# Swapping antibody residues against ribosomal protein eL38

The target is the large ribosomal subunit protein eL38, from Bilateria.

Target sequence: MPKEVKDIKHFLLIARRKDARSVIIKRNSERVTRQGNTKFKVRCSRYLYTLSVGDKEKAEKLKQSLPPGLNVKEIKPNSKST

Starting antibody Fv, with heavy (HC) and light (LC) chains each numbered sequentially: VH: QVQLQESGPGLVKPSETLSLTCTVSGFIDELAVLHWVRQAPGKGLEWLGVIYGDGYAYYNTPFTSRLTISVDTSKNQFSLKLSSVTAADTAVYYCARRGENGNMHWGQGTLVTVSS VL: EIVLTQSPDFQSVTPKEKVTITCRASQSVSSNLHWYQQKPDQSPKLLIKHASTLASGIPSRFSGSGSGTDFTLTINSLEAEDAATYYCQQTGGWVLTFGQGTKLEIK

Structure prediction before any mutation:
Amino acid sequence: MPKEVKDIKHFLLIARRKDARSVIIKRNSERVTRQGNTKFKVRCSRYLYTLSVGDKEKAEKLKQSLPPGLNVKEIKPNSKST
Amino acid sequence: QVQLQESGPGLVKPSETLSLTCTVSGFIDELAVLHWVRQAPGKGLEWLGVIYGDGYAYYNTPFTSRLTISVDTSKNQFSLKLSSVTAADTAVYYCARRGENGNMHWGQGTLVTVSS
Amino acid sequence: EIVLTQSPDFQSVTPKEKVTITCRASQSVSSNLHWYQQKPDQSPKLLIKHASTLASGIPSRFSGSGSGTDFTLTINSLEAEDAATYYCQQTGGWVLTFGQGTKLEIK
């Protein structure tokens, strides 16, 4: 069901589509050997497109570059301690 | 620290093309988000459009037929061209760039007067 | 197009008092509403992002609240340097828009 997208430019082209509605940003903090693995999931009419970004700074910059008009939801890293 | 500076002619004749350039300190990479905003004397702020570092642009609806925004990443510049200008296009023109954590960095603005 | 209507257009306020400025959107922008301050002959300065988050370097006497269509900028204990025009801006739609502005003067 989800379609994987492998580069940021392609993800941005999808996110700029008129049928793009929302983006979910999920940070994966418990996988320390793959630090900064952040997933961006853009929901369009037909598919959910997923981009994985390993660099934390690049992920933050991509978050700031998302087109306006999208409903952006950020899921915090697992915080079981509190 | 990101700094922006607008440059271009301060006087443009009616029916001609208003052309401005914004020079940005720091790199314009493909993720950059770059805006043009104007303010007529004594009036409020008006968003003109945005361009991304990869060249994708959106324009405010009244300007879609007259406005072109472009980016030159090799020069760390982005520009505005507004065709067929009238006195109503007289304004201070600002460039702005999205910074870290959703911050915005603005140029000083440059007054452009449209007059015969 | 999403129209932002601010209230009031103008307000003259005594130092140290609380000031409230409202912004109403013609349709929901969720939390995608931001507040700017502009002093005469200066570029706009971001105060509040995403309805309630204070921008870097902004004094804590500024705060924002609201979601959807109704938003408020609050200045607790006004300082003389806060005399300026304030604008709300939305990024919830494809076309970004500003409110018409609210001018604050100090008595």
């Amino acid at each position: 069901m989800p379609k994987e997208v492998k580069d940021i430019k392609h993800f941005l082209l999808i996110a700029r589509r008129k049928d793009a509605r929302s983006v979910i940003i999920k940070r994966n903090s418990e996988r320390v050997t793959r630090q900064g693995n952040t997933k961006f999931k853009v929901r369009c009419s037909r598919y959910l497109y997923t981009l994985s970004v390993g660099d934390k700074e690049k992920a933050e910059k991509l978050k700031q570059s998302l087109p306006p008009g999208l409903n952006v939801k950020e899921i915090k890293p697992n915080s079981k301690s509190t | 620290q990101v700094q922006l500076q607008e440059s271009g002619p301060g006087l443009v004749k009616p029916s001609e093309t208003l052309s401005l350039t914004c020079t940005v300190s720091g790199f314009i990479d493909e993720l950059a988000v770059l805006h043009w905003v104007r303010q007529a004397p004594g009036k409020g702020l008006e968003w003109l459009g945005v361009i991304y570092g990869d060249g994708y642009a959106y324009y405010n609806t009244p300007f879609t037929s007259r406005l072109t925004i472009s980016v030159d990443t090799s020069k760390n510049q982005f520009s505005l061209k507004l065709s067929s200008v009238t006195a109503a296009d007289t304004a201070v023109y600002y460039c702005a760039r999205r910074g870290e954590n959703g911050n915005m960095h603005w140029g000083q603005g440059t007054l452009v007067t449209v007059s015969s | 197009e999403i129209v932002l209507t601010q209230s009031p257009d103008f307000q003259s306020v005594t130092p140290k008092e609380k000031v409230t400025i409202t912004c109403r959107a013609s349709q929901s922008v969720s939390s995608n509403l931001h507040w700017y301050q502009q002093k005469p002959d200066q570029s706009p300065k971001l105060l509040i992002k995403h309805a309630s988050t204070l921008a870097s370097g902004i004094p804590s006497r500024f705060s924002g609240s609201g979601s959807g269509t109704d938003f408020t900028l609050t200045i607790n204990s006004l300082e003389a340097e806060d005399a300026a025009t304030y604008y709300c801006q939305q990024t919830g739609g494809w076309v970004l828009t500003f409110g018409q502005g609210t001018k604050l003067e100090i008595k």

Every effect described here rests on how a model rates the interface it predicts, so structures and outcomes alike are computed rather than measured.

## Round 1: HC G102N

With HC G102N, in CDR-H3, the modelled interface deteriorates. The glycine backbone hydrogen-bonds to target Q64, whereas the asparagine variant cannot be placed reliably. The larger side chain may be hard to accommodate here, and the starting design stays.

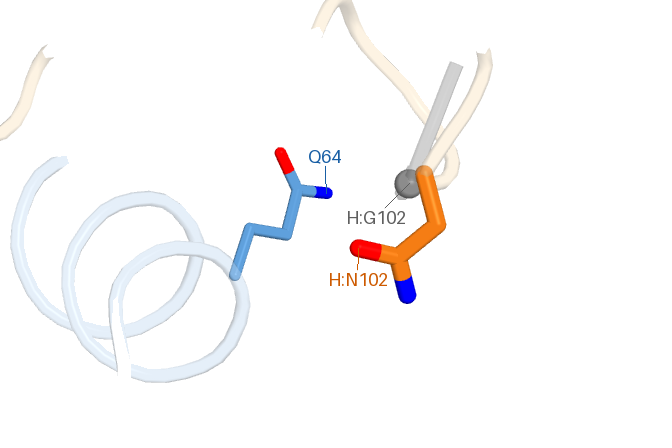
HC G102N near target Q64, with the old side chain in gray, the new one in orange and target residues in blue. Here and below, any dashes link polar atoms that lie close in one sampled model; only those that persist from model to model count as bonds in the text.

## Round 2: HC Y56F

HC Y56F, in CDR-H2, brings a large predicted gain. Both rings lie against target R16, so the hydroxyl is not needed for that contact. Elsewhere, LC W94 now rests on target P67 and P68, which suggests that the benefit comes partly from neighbouring loops settling differently. This becomes the best design so far.

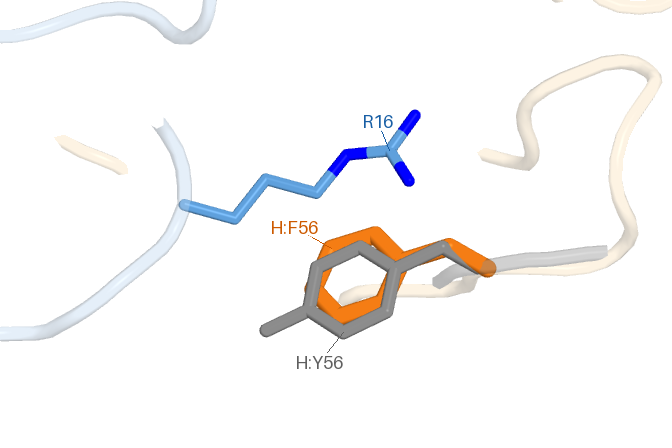
HC Y56F beside target R16.

## Round 3: HC L31G

HC L31G, in CDR-H1, makes the design far less likely to bind, by the model. Leucine nestles against target K61, L62 and S65, and its backbone hydrogen-bonds to S65. The glycine variant yields no dependable structure, plausibly because it removes the hydrophobic side chain that seats the loop on this helix. Leucine stays.

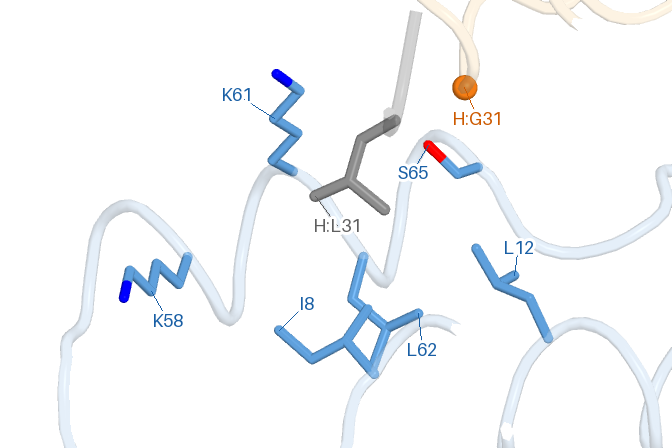
HC L31G among target I8, L12, K61, L62 and S65.

## Round 4: LC G93S

The modelled interface improves with LC G93S, in CDR-L3. Glycine and serine both only graze target P68 and G69, but HC R98 regains the packing on target Q64 that it has in the starting design. Serine may act indirectly, by making its loop less flexible. The swap is carried forward alongside HC Y56F.

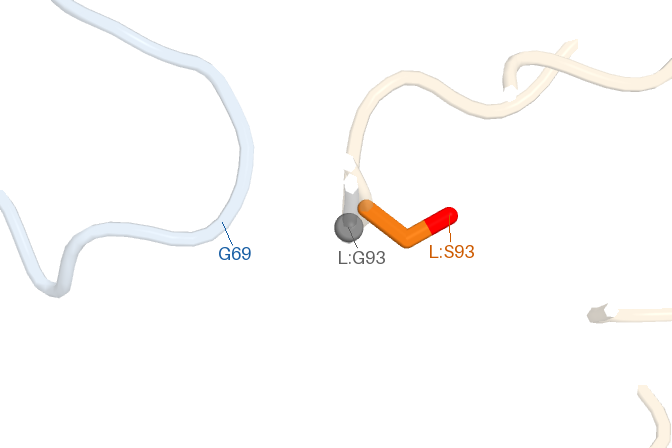
LC G93S near target G69.

## Round 5: HC L31W

HC L31W is predicted to be very harmful. Tryptophan keeps leucine's contacts with target K61 and L62 and reaches I8 and L12, but gives up both the packing and the backbone hydrogen bond at S65. The bond from HC G102 to target Q64 also disappears. The bulky ring probably shifts the way the antibody sits, and the swap is dropped.

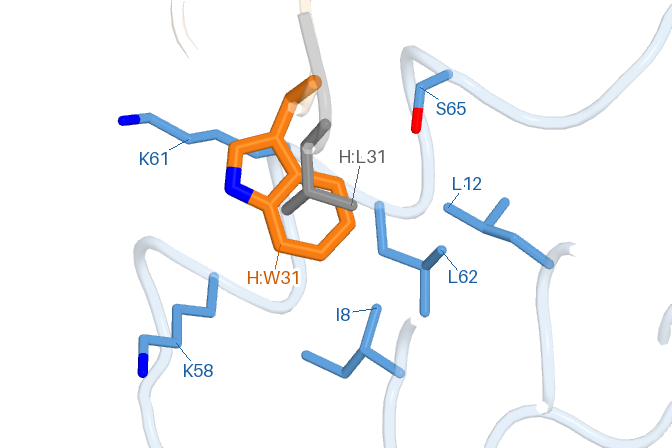
HC L31W with target I8, L12, K61, L62 and S65.

## Round 6: HC G99V

HC G99V, in CDR-H3, gives a predicted loss. Neither residue does more than brush target Q64, but the neighbours rearrange around it. HC R98 trades packing for a hydrogen bond to the Q64 backbone, HC E100 gains packing, and HC N101 takes over the backbone hydrogen bond from HC G102. A branched side chain may force a less favorable loop shape, so glycine is retained.

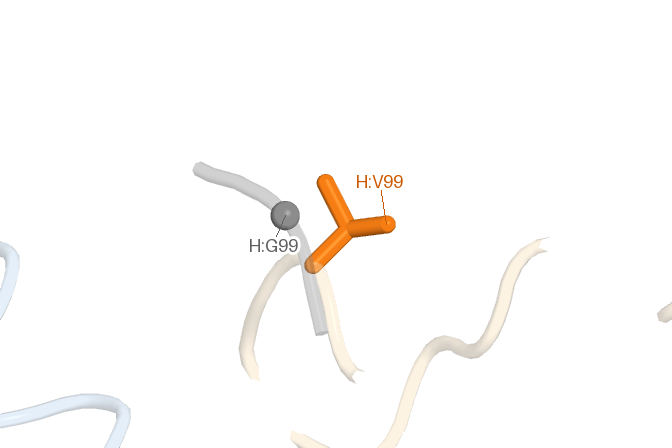
HC G99V, with no target residue close enough to draw.

## Round 7: LC S93N

LC S93N is predicted to be harmless, but no help. Like serine, asparagine only skims target P68 and G69, so either small polar residue seems to suit this edge of the interface. The best design so far keeps serine.

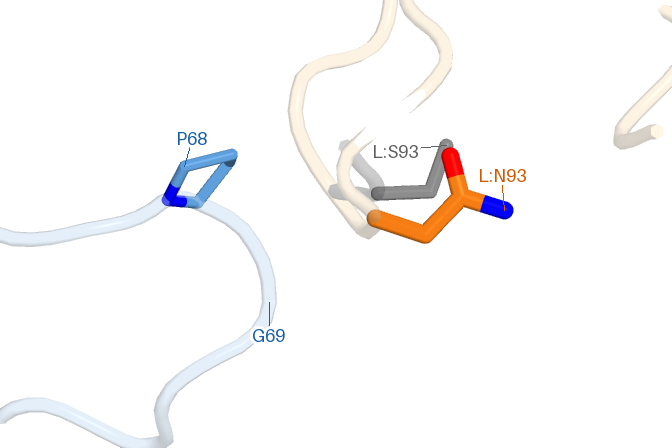
LC S93N next to target P68 and G69.

## Round 8: LC W94D

LC W94D, in CDR-L3, leaves the modelled interface about as good as before. Tryptophan covers target R16, P67 and P68, while aspartate hardly reaches P68. HC Y58 picks up contacts with both prolines, which may make up for the missing ring. Tryptophan stays.

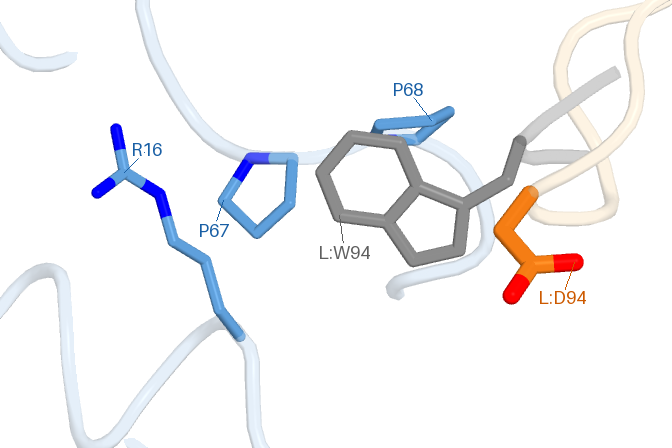
LC W94D with target R16, P67 and P68.

## Round 9: HC Y52N

With HC Y52N, in CDR-H2, the design is expected to be a much weaker binder. Ring packing on target R16 gives way to a hydrogen bond, LC W94 loses its own contact with R16, and HC L31 loses its backbone bond to target S65.

A salt bridge appears between HC E30 and target K9, and HC Y58 meets target P67 and P68. These additions apparently cannot replace an aromatic face against the arginine, and the swap is set aside.

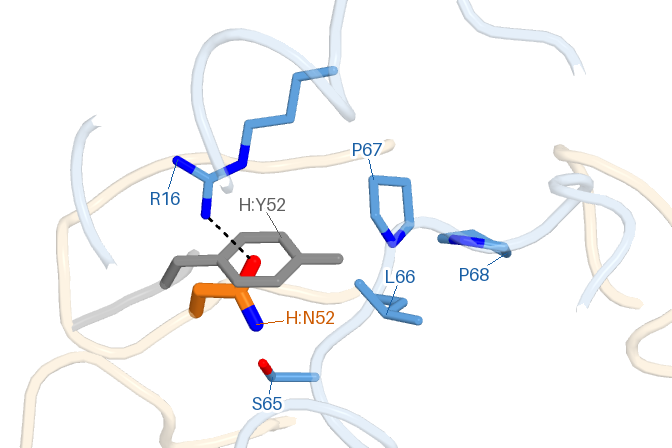
HC Y52N among target R16, S65, P67 and P68.

## Round 10: HC L31M

HC L31M makes little predicted difference. Methionine keeps the packing on target K61 and L62 and adds I8, while losing leucine's contacts with S65. A flexible hydrophobic chain of similar size seems an adequate substitute, even without the backbone hydrogen bond. Leucine remains in the best design so far.

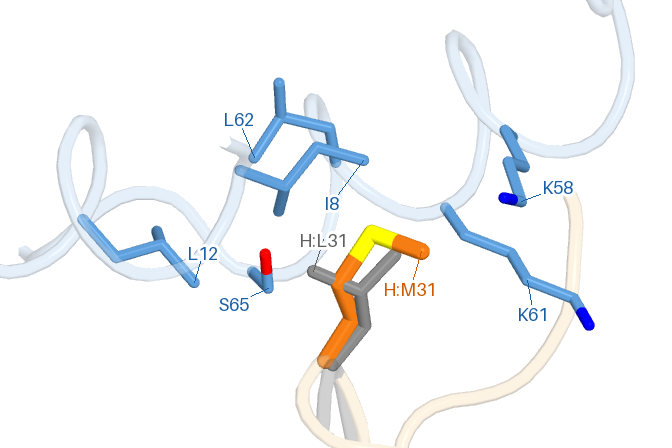
HC L31M near target I8, K61, L62 and S65.

## Round 11: HC D54F

The modelled interface deteriorates sharply with HC D54F, in CDR-H2. Aspartate forms a salt bridge with target R16, which an uncharged phenylalanine cannot do. The variant's placement is too uncertain to describe new contacts, but the lost charge pair is a likely cause. Aspartate is kept.

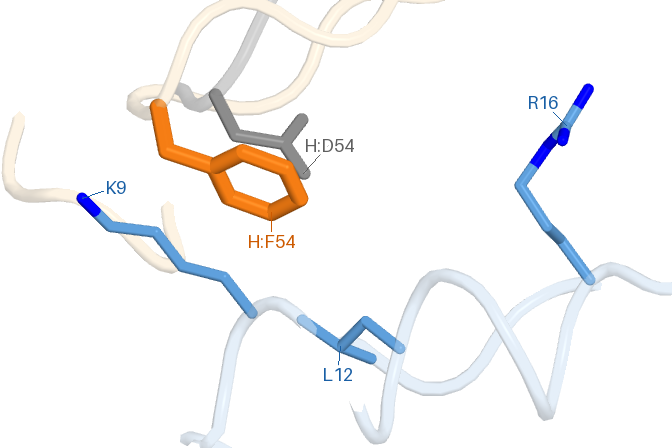
HC D54F with target K9, L12 and R16.

## Round 12: HC E30S

After HC E30S, in CDR-H1, the design is about as likely to bind, by the model. Glutamate makes only glancing contact with target I8 and K9, and serine has no consistent partner. There seems to be little to lose here in this design, and the swap is not carried forward.

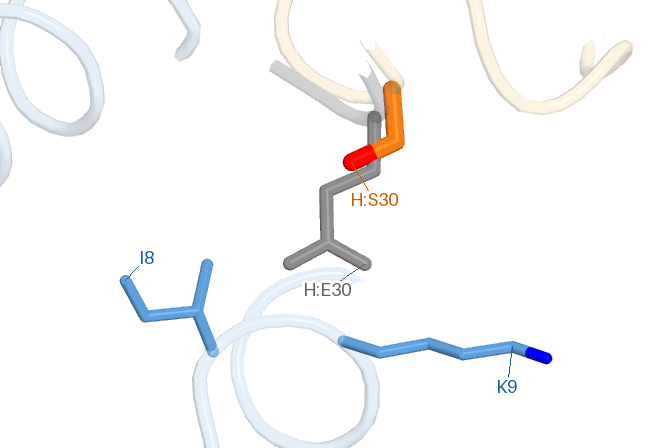
HC E30S near target I8 and K9.

## Round 13: HC E30W

HC E30W is predicted to be harmful. Tryptophan leans on target K9, where glutamate only brushes I8 and K9. The contacts do not explain the loss, a reminder that touching more of the target need not help. Glutamate stays.

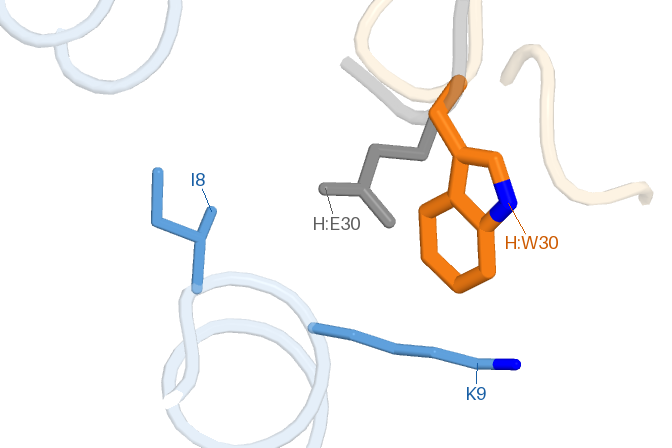
HC E30W beside target I8 and K9.

## Round 14: HC D54Y

A large predicted loss follows HC D54Y. Tyrosine finds target L12, but the salt bridge to target R16 is gone, and HC Y52 stops packing on that arginine too. Both aromatic replacements fare badly, which suggests that the small acidic side chain matters more than added hydrophobic surface. The swap is discarded.

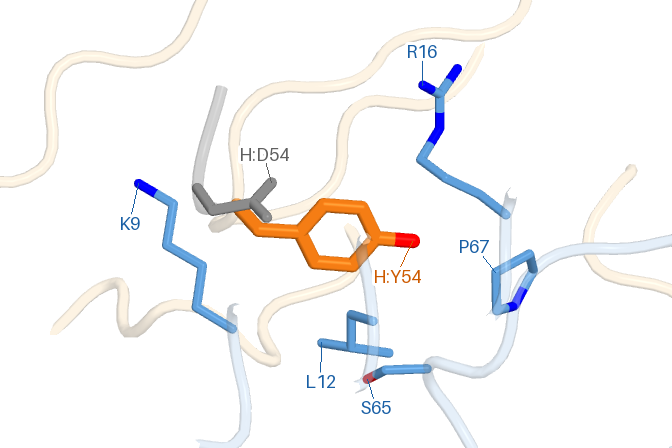
HC D54Y among target K9, L12, R16, S65 and P67.

## Round 15: HC Y52K

HC Y52K makes binding much less likely, by the model. Tyrosine rests on target R16, and no trustworthy arrangement emerges for lysine. Removing the ring and bringing a positive charge near an arginine could both contribute. The best design so far is unchanged.

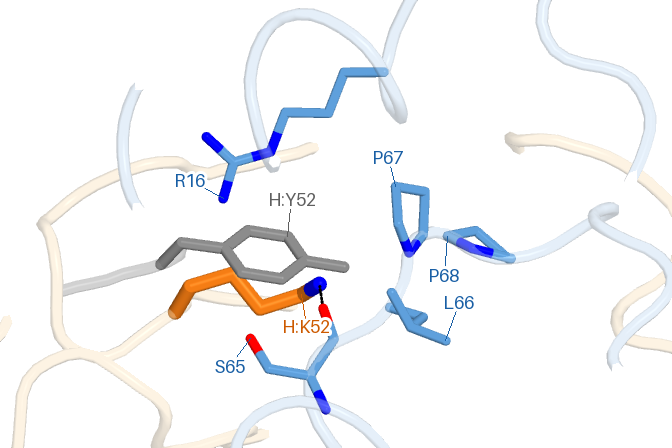
HC Y52K with target R16, S65, P67 and P68.

## Round 16: HC Y52W

With HC Y52W, the design is expected to be a stronger binder. Tryptophan preserves tyrosine's packing on target R16, extends to P67 and P68, and hydrogen-bonds to both the backbone and the side chain of S65. Its broad ring and polar NH appear well matched to a site that offers an arginine, two prolines and oxygen acceptors. The swap joins the best design so far.

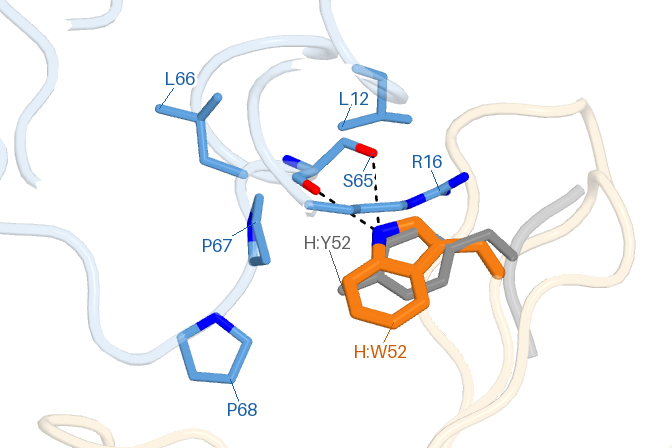
HC Y52W among target R16, S65, P67 and P68.

## Round 17: HC G102S

HC G102S is predicted to be neutral. Serine keeps the backbone hydrogen bond to target Q64 and adds one from its side chain, while HC L31 loses contact with target L62. These changes may offset each other, and the position seems to have room for serine more readily than for asparagine. Glycine is retained.

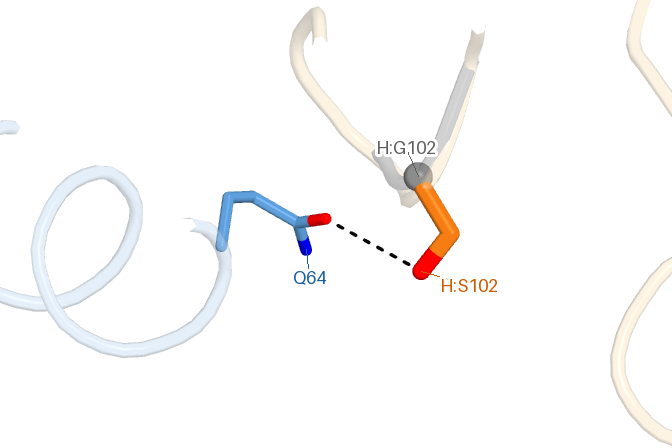
HC G102S beside target Q64.

## The final design

The best design overall carries HC Y56F, LC G93S and HC Y52W. Its interface is predicted with confidence, and it is expected to be a much stronger binder than the starting design.

Final sequences: VH: QVQLQESGPGLVKPSETLSLTCTVSGFIDELAVLHWVRQAPGKGLEWLGVIWGDGFAYYNTPFTSRLTISVDTSKNQFSLKLSSVTAADTAVYYCARRGENGNMHWGQGTLVTVSS VL: EIVLTQSPDFQSVTPKEKVTITCRASQSVSSNLHWYQQKPDQSPKLLIKHASTLASGIPSRFSGSGSGTDFTLTINSLEAEDAATYYCQQTGSWVLTFGQGTKLEIK

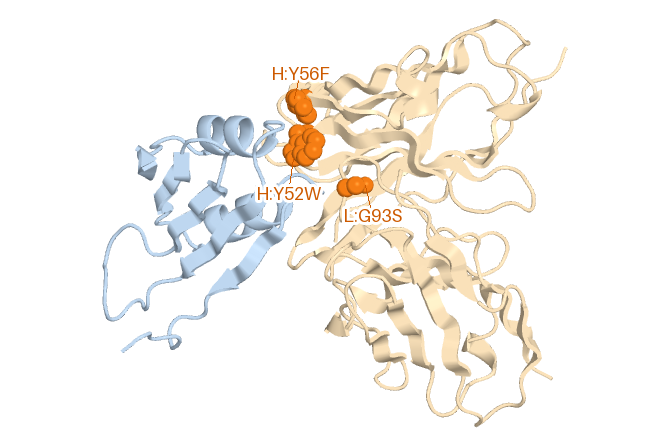
The final complex, with the target in pale blue, the binder in pale orange and the side chains that differ from the start as orange spheres.

## What this target wants from a binder

Around target R16, the predictions favor an acid flanked by aromatic rings. HC D54 supplies the salt bridge, phenylalanine is preferred to tyrosine at HC 56, and tryptophan does best at HC 52, where it also reaches target S65, P67 and P68.

Along the helix bearing target K61 to S65, they favor a medium-sized hydrophobic residue at HC 31, either leucine or methionine. In the final model, HC D29 and E30 pair with target K61 and K9 respectively, and HC V33 rests on target S65. Target Q64 meets HC R98 and the backbone of HC G102, with glycine preferred to valine at HC 99 and glycine or serine accepted at HC 102.

The target loop from P67 to G69 meets LC W94, LC L96 and the backbone of LC T91. Serine or asparagine suits LC 93, and LC 94 tolerates aspartate in the design where it is tried. HC D29, V33 and R98 and LC T91 and L96 are never swapped, so their roles rest on modelled contacts alone.

The predictions weigh most heavily against glycine or tryptophan at HC 31, asparagine or lysine at HC 52, and an aromatic ring in place of HC D54. They also disfavor tryptophan at HC 30, valine at HC 99 and asparagine at HC 102.